Fitting a nanobody to an OmpR family response regulator

How does a binder grip a surface that offers both a strand's backbone and a helix's greasy side chains, with charges scattered around them? It has to satisfy hydrogen bonds and bury nonpolar surface at the same time. That was the problem posed by this site on a DNA-binding OmpR family response regulator from Brevundimonas. All structures and effects on binding here were model predictions, and experiments might tell another story.

The target sequence, possibly a single domain, was: MENYLAAILTPAGKRRLDLTLTEFRILAHMVRTPLRVFSRSEIMQACFPNQSVLERTIDSHVSHLRRKLDAADAAGLLTNVRGVGYRLEAEV

The starting nanobody was: EVQLQESGGGLVQAGGSLRLSCAASGSTFSRYVMGWYRQAPGKQREVVAVIAHDGYTNYVDSVKGRFTISRDNAKNTVYLQMNSLKPEDTAVYYCNVLEVGPTADGEWGKGTLVTVSS

Folding the sequences together gives this model.
Amino acid sequence: MENYLAAILTPAGKRRLDLTLTEFRILAHMVRTPLRVFSRSEIMQACFPNQSVLERTIDSHVSHLRRKLDAADAAGLLTNVRGVGYRLEAEV
Amino acid sequence: EVQLQESGGGLVQAGGSLRLSCAASGSTFSRYVMGWYRQAPGKQREVVAVIAHDGYTNYVDSVKGRFTISRDNAKNTVYLQMNSLKPEDTAVYYCNVLEVGPTADGEWGKGTLVTVSS
């Protein structure tokens, strides 16, 4: 369920970004330190406190979030650093 | 469109407290995730805290336990209670929706200056 509204800046202008709770938590955590690579373990602990979740579940939520960013003409903003984790870029 | 005005900054001694306010005008404030940001001289703007419409909050580690973000949707206002202030908290503080993306110019207000003296 998409209940969380944020904005995304693109070269074409500001776009609305409708997020699920989980997508919002991931994004909110990552915007704290742009360009930092966040491990799956760190994302799990920050976004799913007191829960046991699989890393595959994290990858699924990140994939959905990335797809929304692509649709908003911000492809490349959220990247996978293979073997390390995920990073929010400063530019696309 | 949301228009935002920050207030409540000032000069305070280390260990002191300030409460910042962010008055929003326009439609749809209550649906946006809101945030407080700060920019110290010569540094990039950074998020300090975010708050969703349902009360969910998140803070950067450097302010956890000292700062509290809150919102009053009936008054279209976001607050930042800042306790145990340190000189490193000195910055211009801005209120905005949660915003990500390239450095394209967003509409930021003038902010409110917080100066923490040692």
């Amino acid at each position: 369920m998409e209940n969380y509204l944020a904005a995304i800046l693109t070269p074409a202008g500001k776009r609305r970004l409708d997020l699920t709770l989980t997508e919002f938590r991931i994004l909110a955590h990552m915007v704290r330190t742009p360009l930092r690579v966040f491990s799956r373990s760190e994302i799990m602990q920050a976004c799913f406190p007191n829960q046991s979740v699989l890393e595959r579940t994290i990858d699924s939520h990140v994939s959905h979030l990335r797809r929304k960013l692509d649709a908003a003409d911000a492809a490349g903003l959220l990247t996978n650093v293979r073997g390390v984790g995920y990073r929010l870029e400063a530019e696309v | 469109e949301v228009q935002l005005q920050e207030s409540g900054g000032g000069l305070v001694q280390a260990g002191g407290s300030l409460r910042l306010s962010c008055a929003a005008s326009g439609s749809t404030f209550s649906r946006y995730v809101m945030g407080w940001y700060r920019q110290a001289p010569g540094k990039q703007r950074e998020v300090v805290a975010v708050i969703a419409h349902d009360g969910y909050t998140n803070y950067v580690d450097s302010v956890k336990g000292r700062f509290t973000i809150s919102r009053d949707n009936a008054k279209n206002t976001v607050y930042l209670q800042m306790n145990s202030l340190k000189p490193e908290d000195t910055a211009v503080y801005y209120c905005n929706v949660l915003e990500v993306g390239p450095t394209a110019d967003g509409e930021w207000g003038k902010g409110t200056l917080v100066t923490v003296s040692s």

Numbering runs sequentially along each chain, without an antibody scheme. Every substitution was made in the nanobody, on the running best.

We began with p.Asp54Phe in CDR2, where the aspartate lay against the target's Tyr4 and hydrogen-bonded to it. The mutant was expected to be a much weaker binder, and had no reliable pose. A phenyl ring cannot replace that hydrogen bond, which probably mattered.

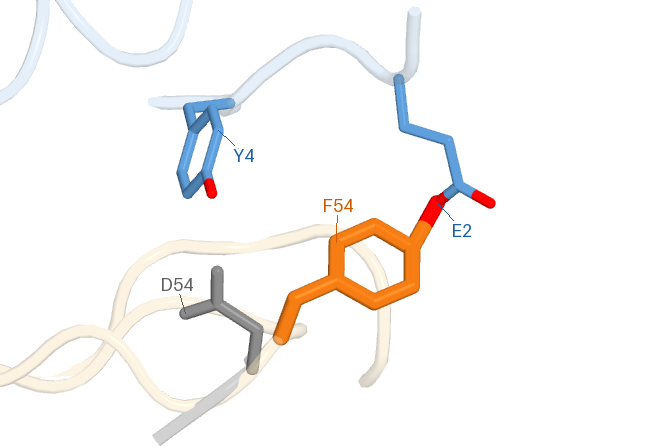
The p.Asp54Phe site near target Glu2 and Tyr4, with the old side chain gray, the new one orange and target residues blue. In every panel, a dashed line is a polar contact in that particular model; only those that persist from model to model count as bonds in the text.

In p.Asp54Ser/p.Gly101Glu, the same aspartate changed along with a CDR3 glycine that grazed the target's Leu9 and Leu77. This was expected to hurt badly, and no dependable complex emerged. Serine may have been too short to reach Tyr4, or glutamate unwelcome near the target's Glu91.

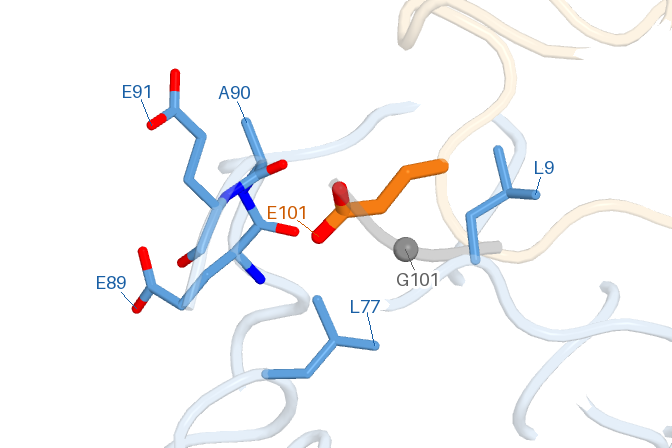
p.Gly101Glu laid onto the earlier pose, with target Leu9, Leu77 and Glu91.

Over in CDR1, p.Arg31Ile/p.Tyr32Val replaced two residues resting on the target's Leu5, the tyrosine also covering Ala6. A far weaker binder was expected, with its placement uncertain. Short, branched side chains perhaps covered this strand poorly.

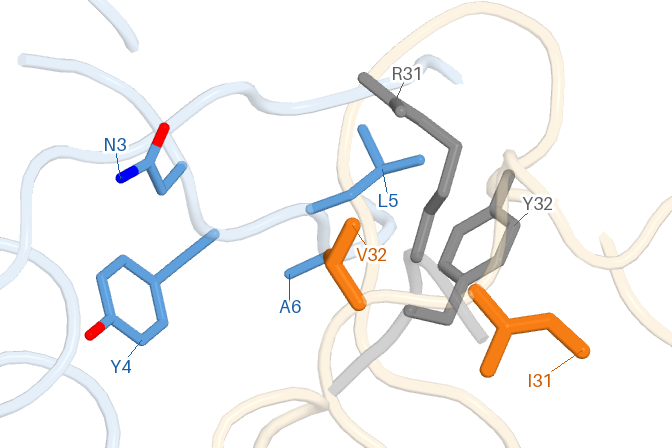
p.Arg31Ile/p.Tyr32Val laid onto the earlier pose, beside target Asn3 through Ala6.

Next, p.Tyr32Trp/p.Val100Ile changed that tyrosine and a CDR3 valine, which paired its backbone with the target's Ala7 and Leu9 and touched Ile8, Leu27 and Leu77. The pair was expected to help, and became the running best. Trp32 extended its cover to Ala7, while Ile100 kept the backbone bonds but left Leu77. Extra nonpolar surface was a plausible reason, though neither substitution was isolated.

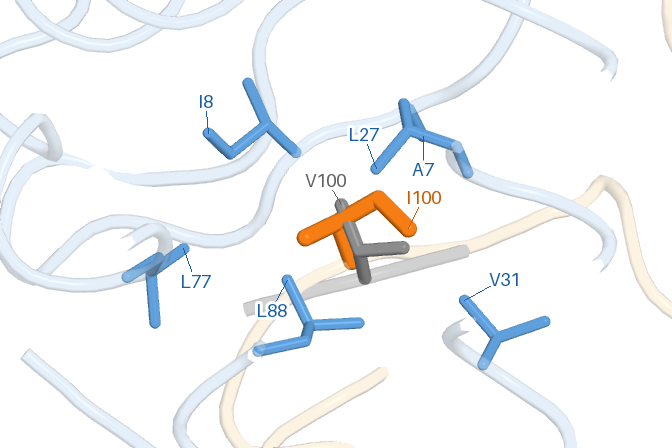
p.Val100Ile among target Ala7, Ile8, Leu27 and Leu77.

Then came p.Arg31Val/p.Asn58Thr/p.Leu98Val/p.Pro102His. Arg31 now had a backbone bond to the target's Leu5 and a salt bridge to Asp18, and Asn58 in CDR2 skimmed the helix. In CDR3, Leu98 bonded to the target's Ala7 backbone and touched Ala6, Phe24 and Val31, while Pro102 met Glu91. The set was expected to hurt greatly. With no trustworthy pose, no single cause could be assigned.

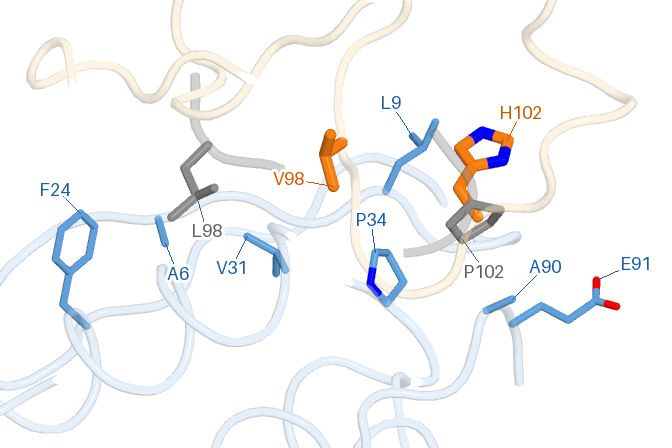
p.Leu98Val and p.Pro102His, with target Ala6, Phe24, Val31 and Glu91.

With p.Asn96Trp, the change fell on a CDR3 residue that had no lasting contact with the target. The expectation was a much weaker binder, and the complex could not be placed with confidence. Lost contacts did not explain this; the bulky ring may have disturbed the loop's base.

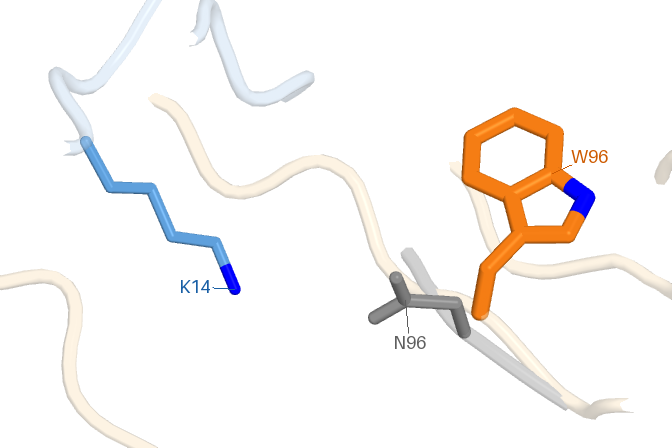
p.Asn96Trp laid onto the earlier pose, with target Lys14.

The single substitution p.Arg31Leu revisited the arginine holding the target's Leu5 and Asp18. It was expected to hurt. Leucine only brushed Asn3 and Leu5, losing both the backbone bond and the salt bridge, which suggested that a long, polar-tipped side chain sat better here.

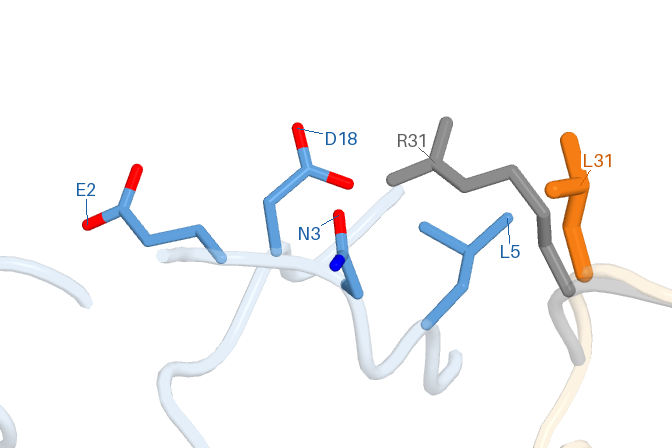
p.Arg31Leu near target Asn3, Leu5 and Asp18.

In CDR2, p.Ala52Val altered an alanine nestled against the target's Tyr4 and Phe24. This mutant was expected to be a far weaker binder. Valine touched the same rings, but the binder's Val33 lost Tyr4, and its His53 traded contact with Asn3 for Glu2. The space seemed too tight for extra methyl groups.

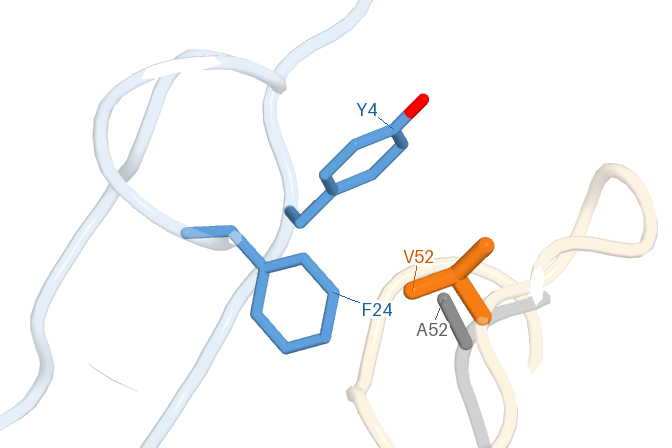
p.Ala52Val against target Tyr4 and Phe24.

The mutant p.Leu98Val/p.Ile100Asn changed both CDR3 residues that paired with the target's strand while reaching its helix, at Phe24 and Leu27 respectively. Together they were expected to hurt severely, and no reliable pose remained. Shortening one nonpolar anchor and making the other polar probably left that surface poorly filled.

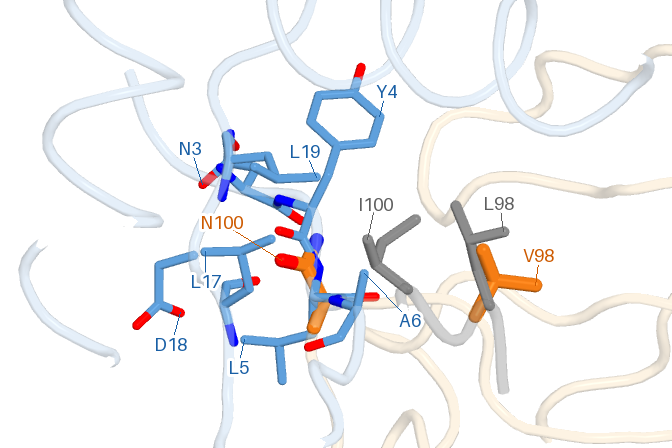
p.Leu98Val/p.Ile100Asn laid onto the earlier pose, with target Asn3 through Ala6 and Leu17 through Leu19.

With p.Ala52Leu/p.Asn96Thr, we returned to the alanine by the target's Tyr4 and Phe24 and the asparagine without a steady partner. Again a much weaker binder was expected, this time without a settled pose. Crowding at position 52 would fit the valine result, though threonine may have contributed.

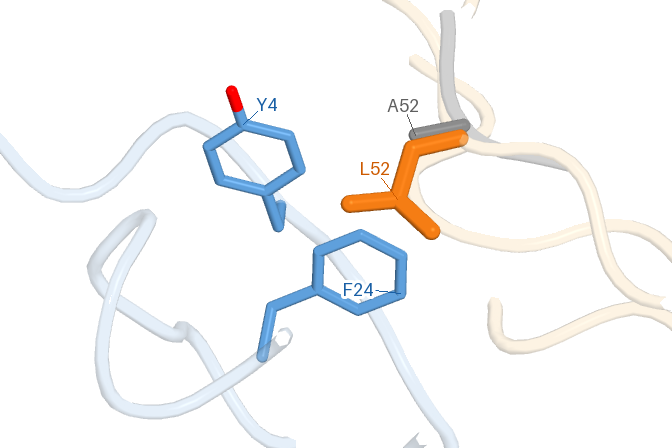
p.Ala52Leu laid onto the earlier pose, beside target Tyr4 and Phe24.

In p.Arg31Lys/p.Ile100Leu, the arginine bridging to the target's Asp18 changed alongside the isoleucine touching Ile8 and Leu27. Binding was expected to stay about the same, so the running best stood. Lys31 lost the salt bridge but kept its backbone bond to Leu5, and Leu100 kept its strand pairing and added Leu77. The bridge thus looked dispensable, unless the leucine compensated.

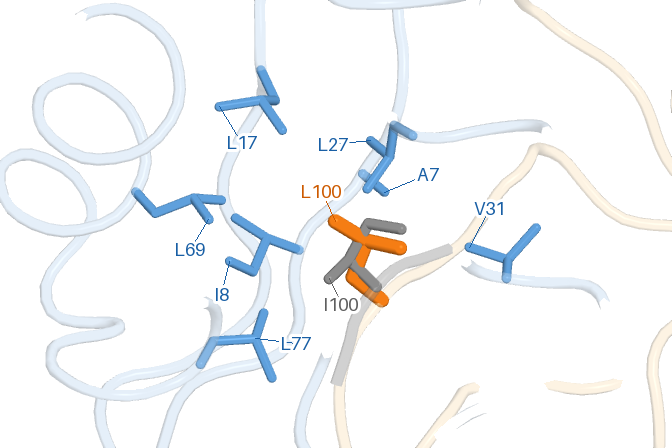
p.Ile100Leu among target Ile8, Leu27 and Leu77.

Back in CDR2, p.His53Ser replaced a ring lying against the target's Asn3 and Tyr4. The mutant was expected to be a weaker binder. Serine hydrogen-bonded to the Asn3 backbone but gave up the ring's contacts, apparently a poor exchange.

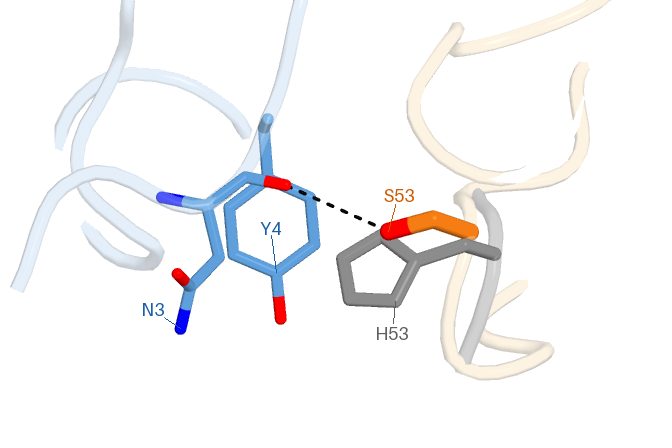
p.His53Ser beside target Asn3 and Tyr4.

The substitution p.Glu99Gln neutralized a CDR3 glutamate that formed a salt bridge with the target's Lys14. It was expected to help, and was carried forward. Gln99 only grazed the target's Ala7, Lys14 and Val31, while the binder's Ile100 gained Leu17 and lost its backbone bond to Leu9. These contacts did not explain the gain; perhaps a neutral amide was cheaper to shield from water.

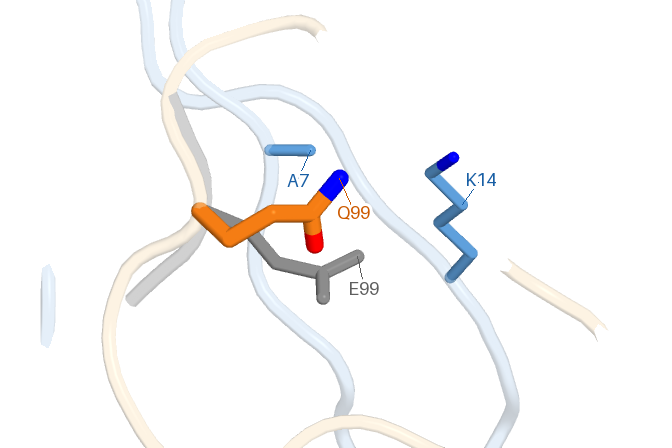
p.Glu99Gln with target Ala7 and Lys14.

Next was p.Asp54Glu/p.Asn58Leu, changing the aspartate bonded to the target's Tyr4 and the asparagine skimming Ala28, His29 and Arg32. A stronger binder was expected, and this became the running best. Glu54 preserved the hydrogen bond, Leu58 settled against all those helix residues, and the framework's Tyr37 and Val47 reached the target's Val92. Fuller cover of the helix was a likely contribution, although the substitutions were not separated.

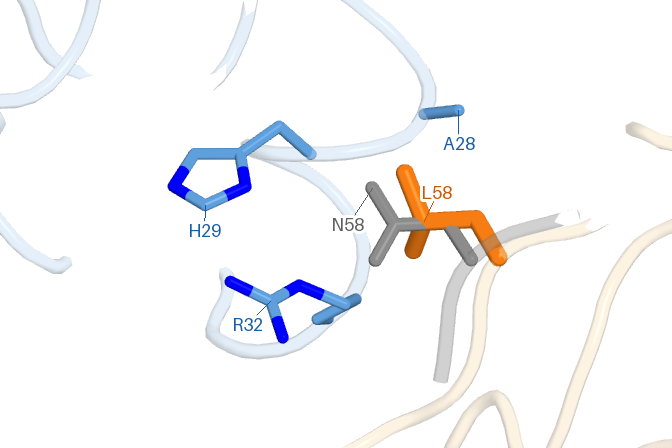
p.Asn58Leu against target Ala28, His29 and Arg32.

CDR3 then received p.Leu98Pro/p.Ile100Val/p.Gly101Ala/p.Gly106Glu. Leu98 and Ile100 paired with the target's strand and filled the adjoining nonpolar surface, Gly101 bonded to the Glu91 backbone, and Gly106 brushed Leu9. The combination was expected to hurt greatly, and gave no credible pose. Proline, lacking an amide hydrogen, could have broken the strand pairing, but it was only one suspect.

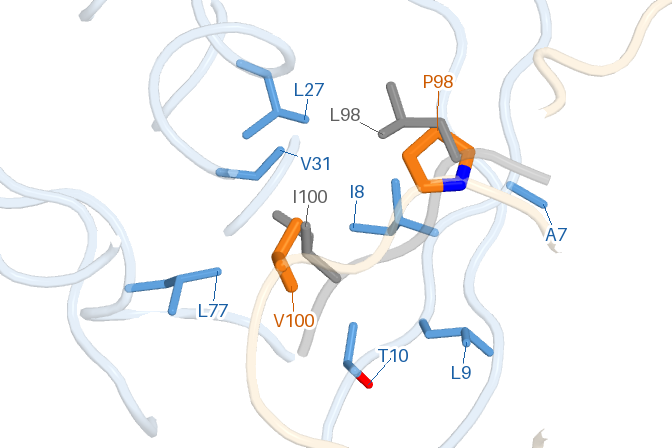
p.Leu98Pro and p.Ile100Val, with target Ala7 through Thr10, Leu27 and Val31.

In p.Val50Ser/p.Gly101Asp, a CDR2 valine touching the target's Phe24 changed with the glycine bonded to Glu91. The mutant was expected to be a far weaker binder, and its position was unresolved. Lost cover on Phe24, repulsion from Glu91, or both could have been responsible.

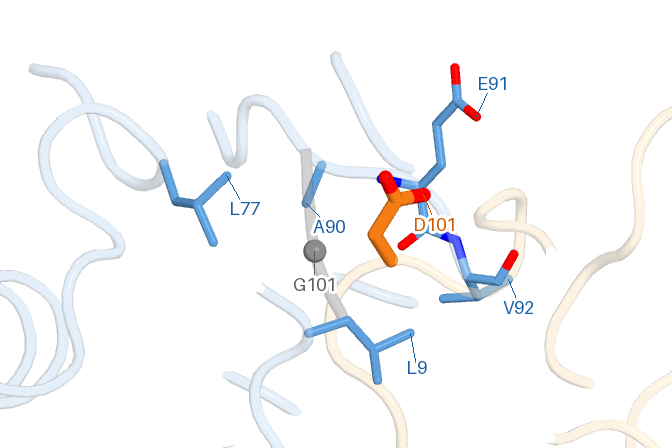
p.Gly101Asp laid onto the earlier pose, with target Leu9, Leu77 and Glu91.

We then had p.Tyr56Ser/p.Leu98Phe/p.Gly101Lys/p.Pro102Gly. Tyr56 in CDR2 lay on the target's Phe24 and Arg25, Leu98 on Ala6 and Phe24, and Pro102 on Leu77, while Gly101 held the Glu91 backbone. The set was expected to help, and all of it entered the running best. Phe98 spread onto the target's Leu27, Ala28 and Val31. Lys101 kept the backbone bond, touched Leu9 and added a salt bridge to Glu91. Ser56 and Gly102 made only glancing contact, and the binder's Ala104 reached Leu9 and Thr10. Better filling and matched charge plausibly outweighed the losses.

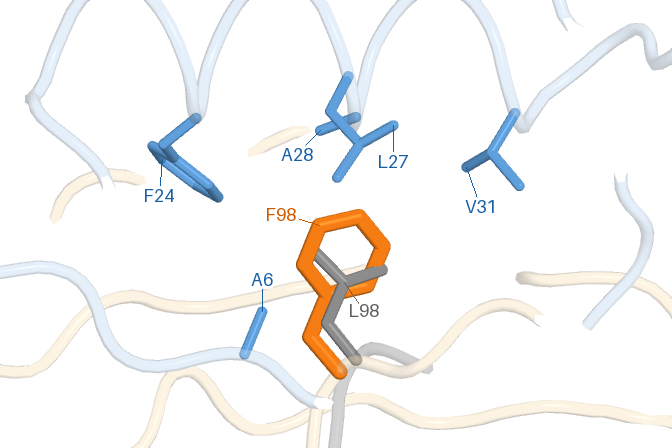
p.Leu98Phe among target Ala6, Phe24, Leu27, Ala28 and Val31.

With p.Arg31Ser/p.Gln99Ile, the changes fell on the arginine by the target's Leu5, Arg16 and Asp18, and the glutamine now touching Ala7 and Leu9. They were expected to hurt. Ser31 scarcely reached Asn3 and Leu5, and Ile99 kept Leu9 but lost Ala7. The loosened hold on Leu5 echoed leucine at position 31, though either substitution could have mattered.

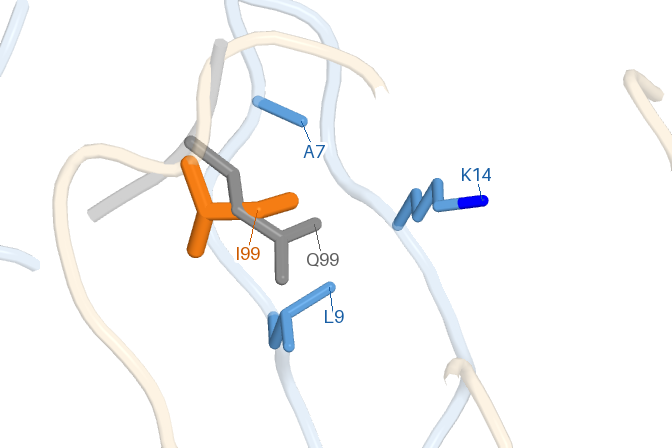
p.Gln99Ile with target Ala7, Leu9 and Lys14.

The substitution p.Lys101Met replaced the lysine lying along the target's Leu9 and bridging to Glu91. A weaker binder was expected. Methionine kept the Leu9 contact and the backbone bond but lost the salt bridge, suggesting that the positive charge itself contributed.

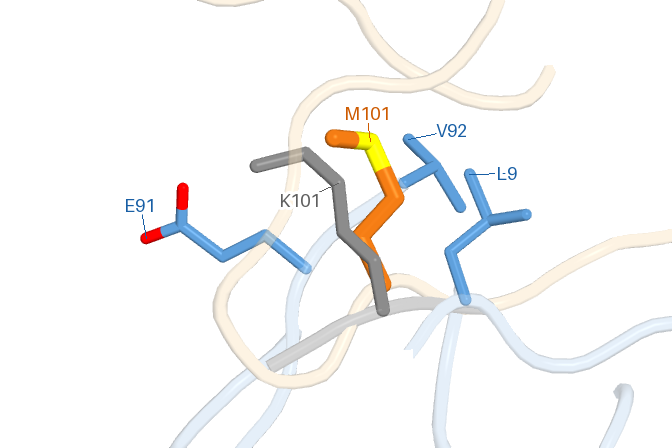
p.Lys101Met near target Leu9, Glu91 and Val92.

The best design overall therefore carried p.Tyr32Trp/p.Asp54Glu/p.Tyr56Ser/p.Asn58Leu/p.Leu98Phe/p.Glu99Gln/p.Ile100 in place of the original valine, together with p.Gly101Lys/p.Pro102Gly. It was expected to be a much stronger binder than the start, with a confidently modelled interface.

Its sequence was: EVQLQESGGGLVQAGGSLRLSCAASGSTFSRWVMGWYRQAPGKQREVVAVIAHEGSTLYVDSVKGRFTISRDNAKNTVYLQMNSLKPEDTAVYYCNVFQIKGTADGEWGKGTLVTVSS

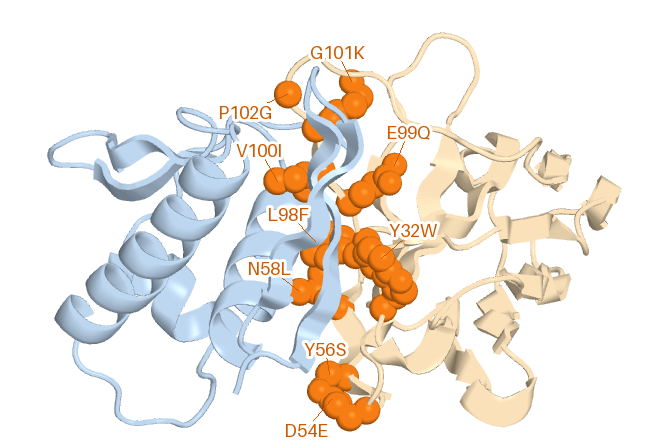
The whole final complex, target pale blue and binder pale orange, with side chains that differ from the start as orange spheres.

So what did this target want? The predictions favored backbone pairing with its Leu5, Ala7 and Leu9, through binder positions 33, 98 and 100, backed by nonpolar cover of the strand and helix. That meant phenylalanine at 98, isoleucine or leucine at 100, tryptophan at 32 and leucine at 58, although each arrived with other changes. Around the target's Tyr4, they favored a small alanine at 52, histidine at 53 and a hydrogen-bonding carboxylate at 54. Elsewhere they preferred arginine or lysine at 31, glutamine over glutamate at 99, and lysine at 101 facing the target's Glu91.

The predictions argued against bulk at 52, tryptophan at 96, phenylalanine at 54 and shorter, uncharged residues at 31. Less certainly, because the evidence came from combined substitutions, they disfavored valine or proline at 98, a polar residue at 50 or 100, and an acid at 101.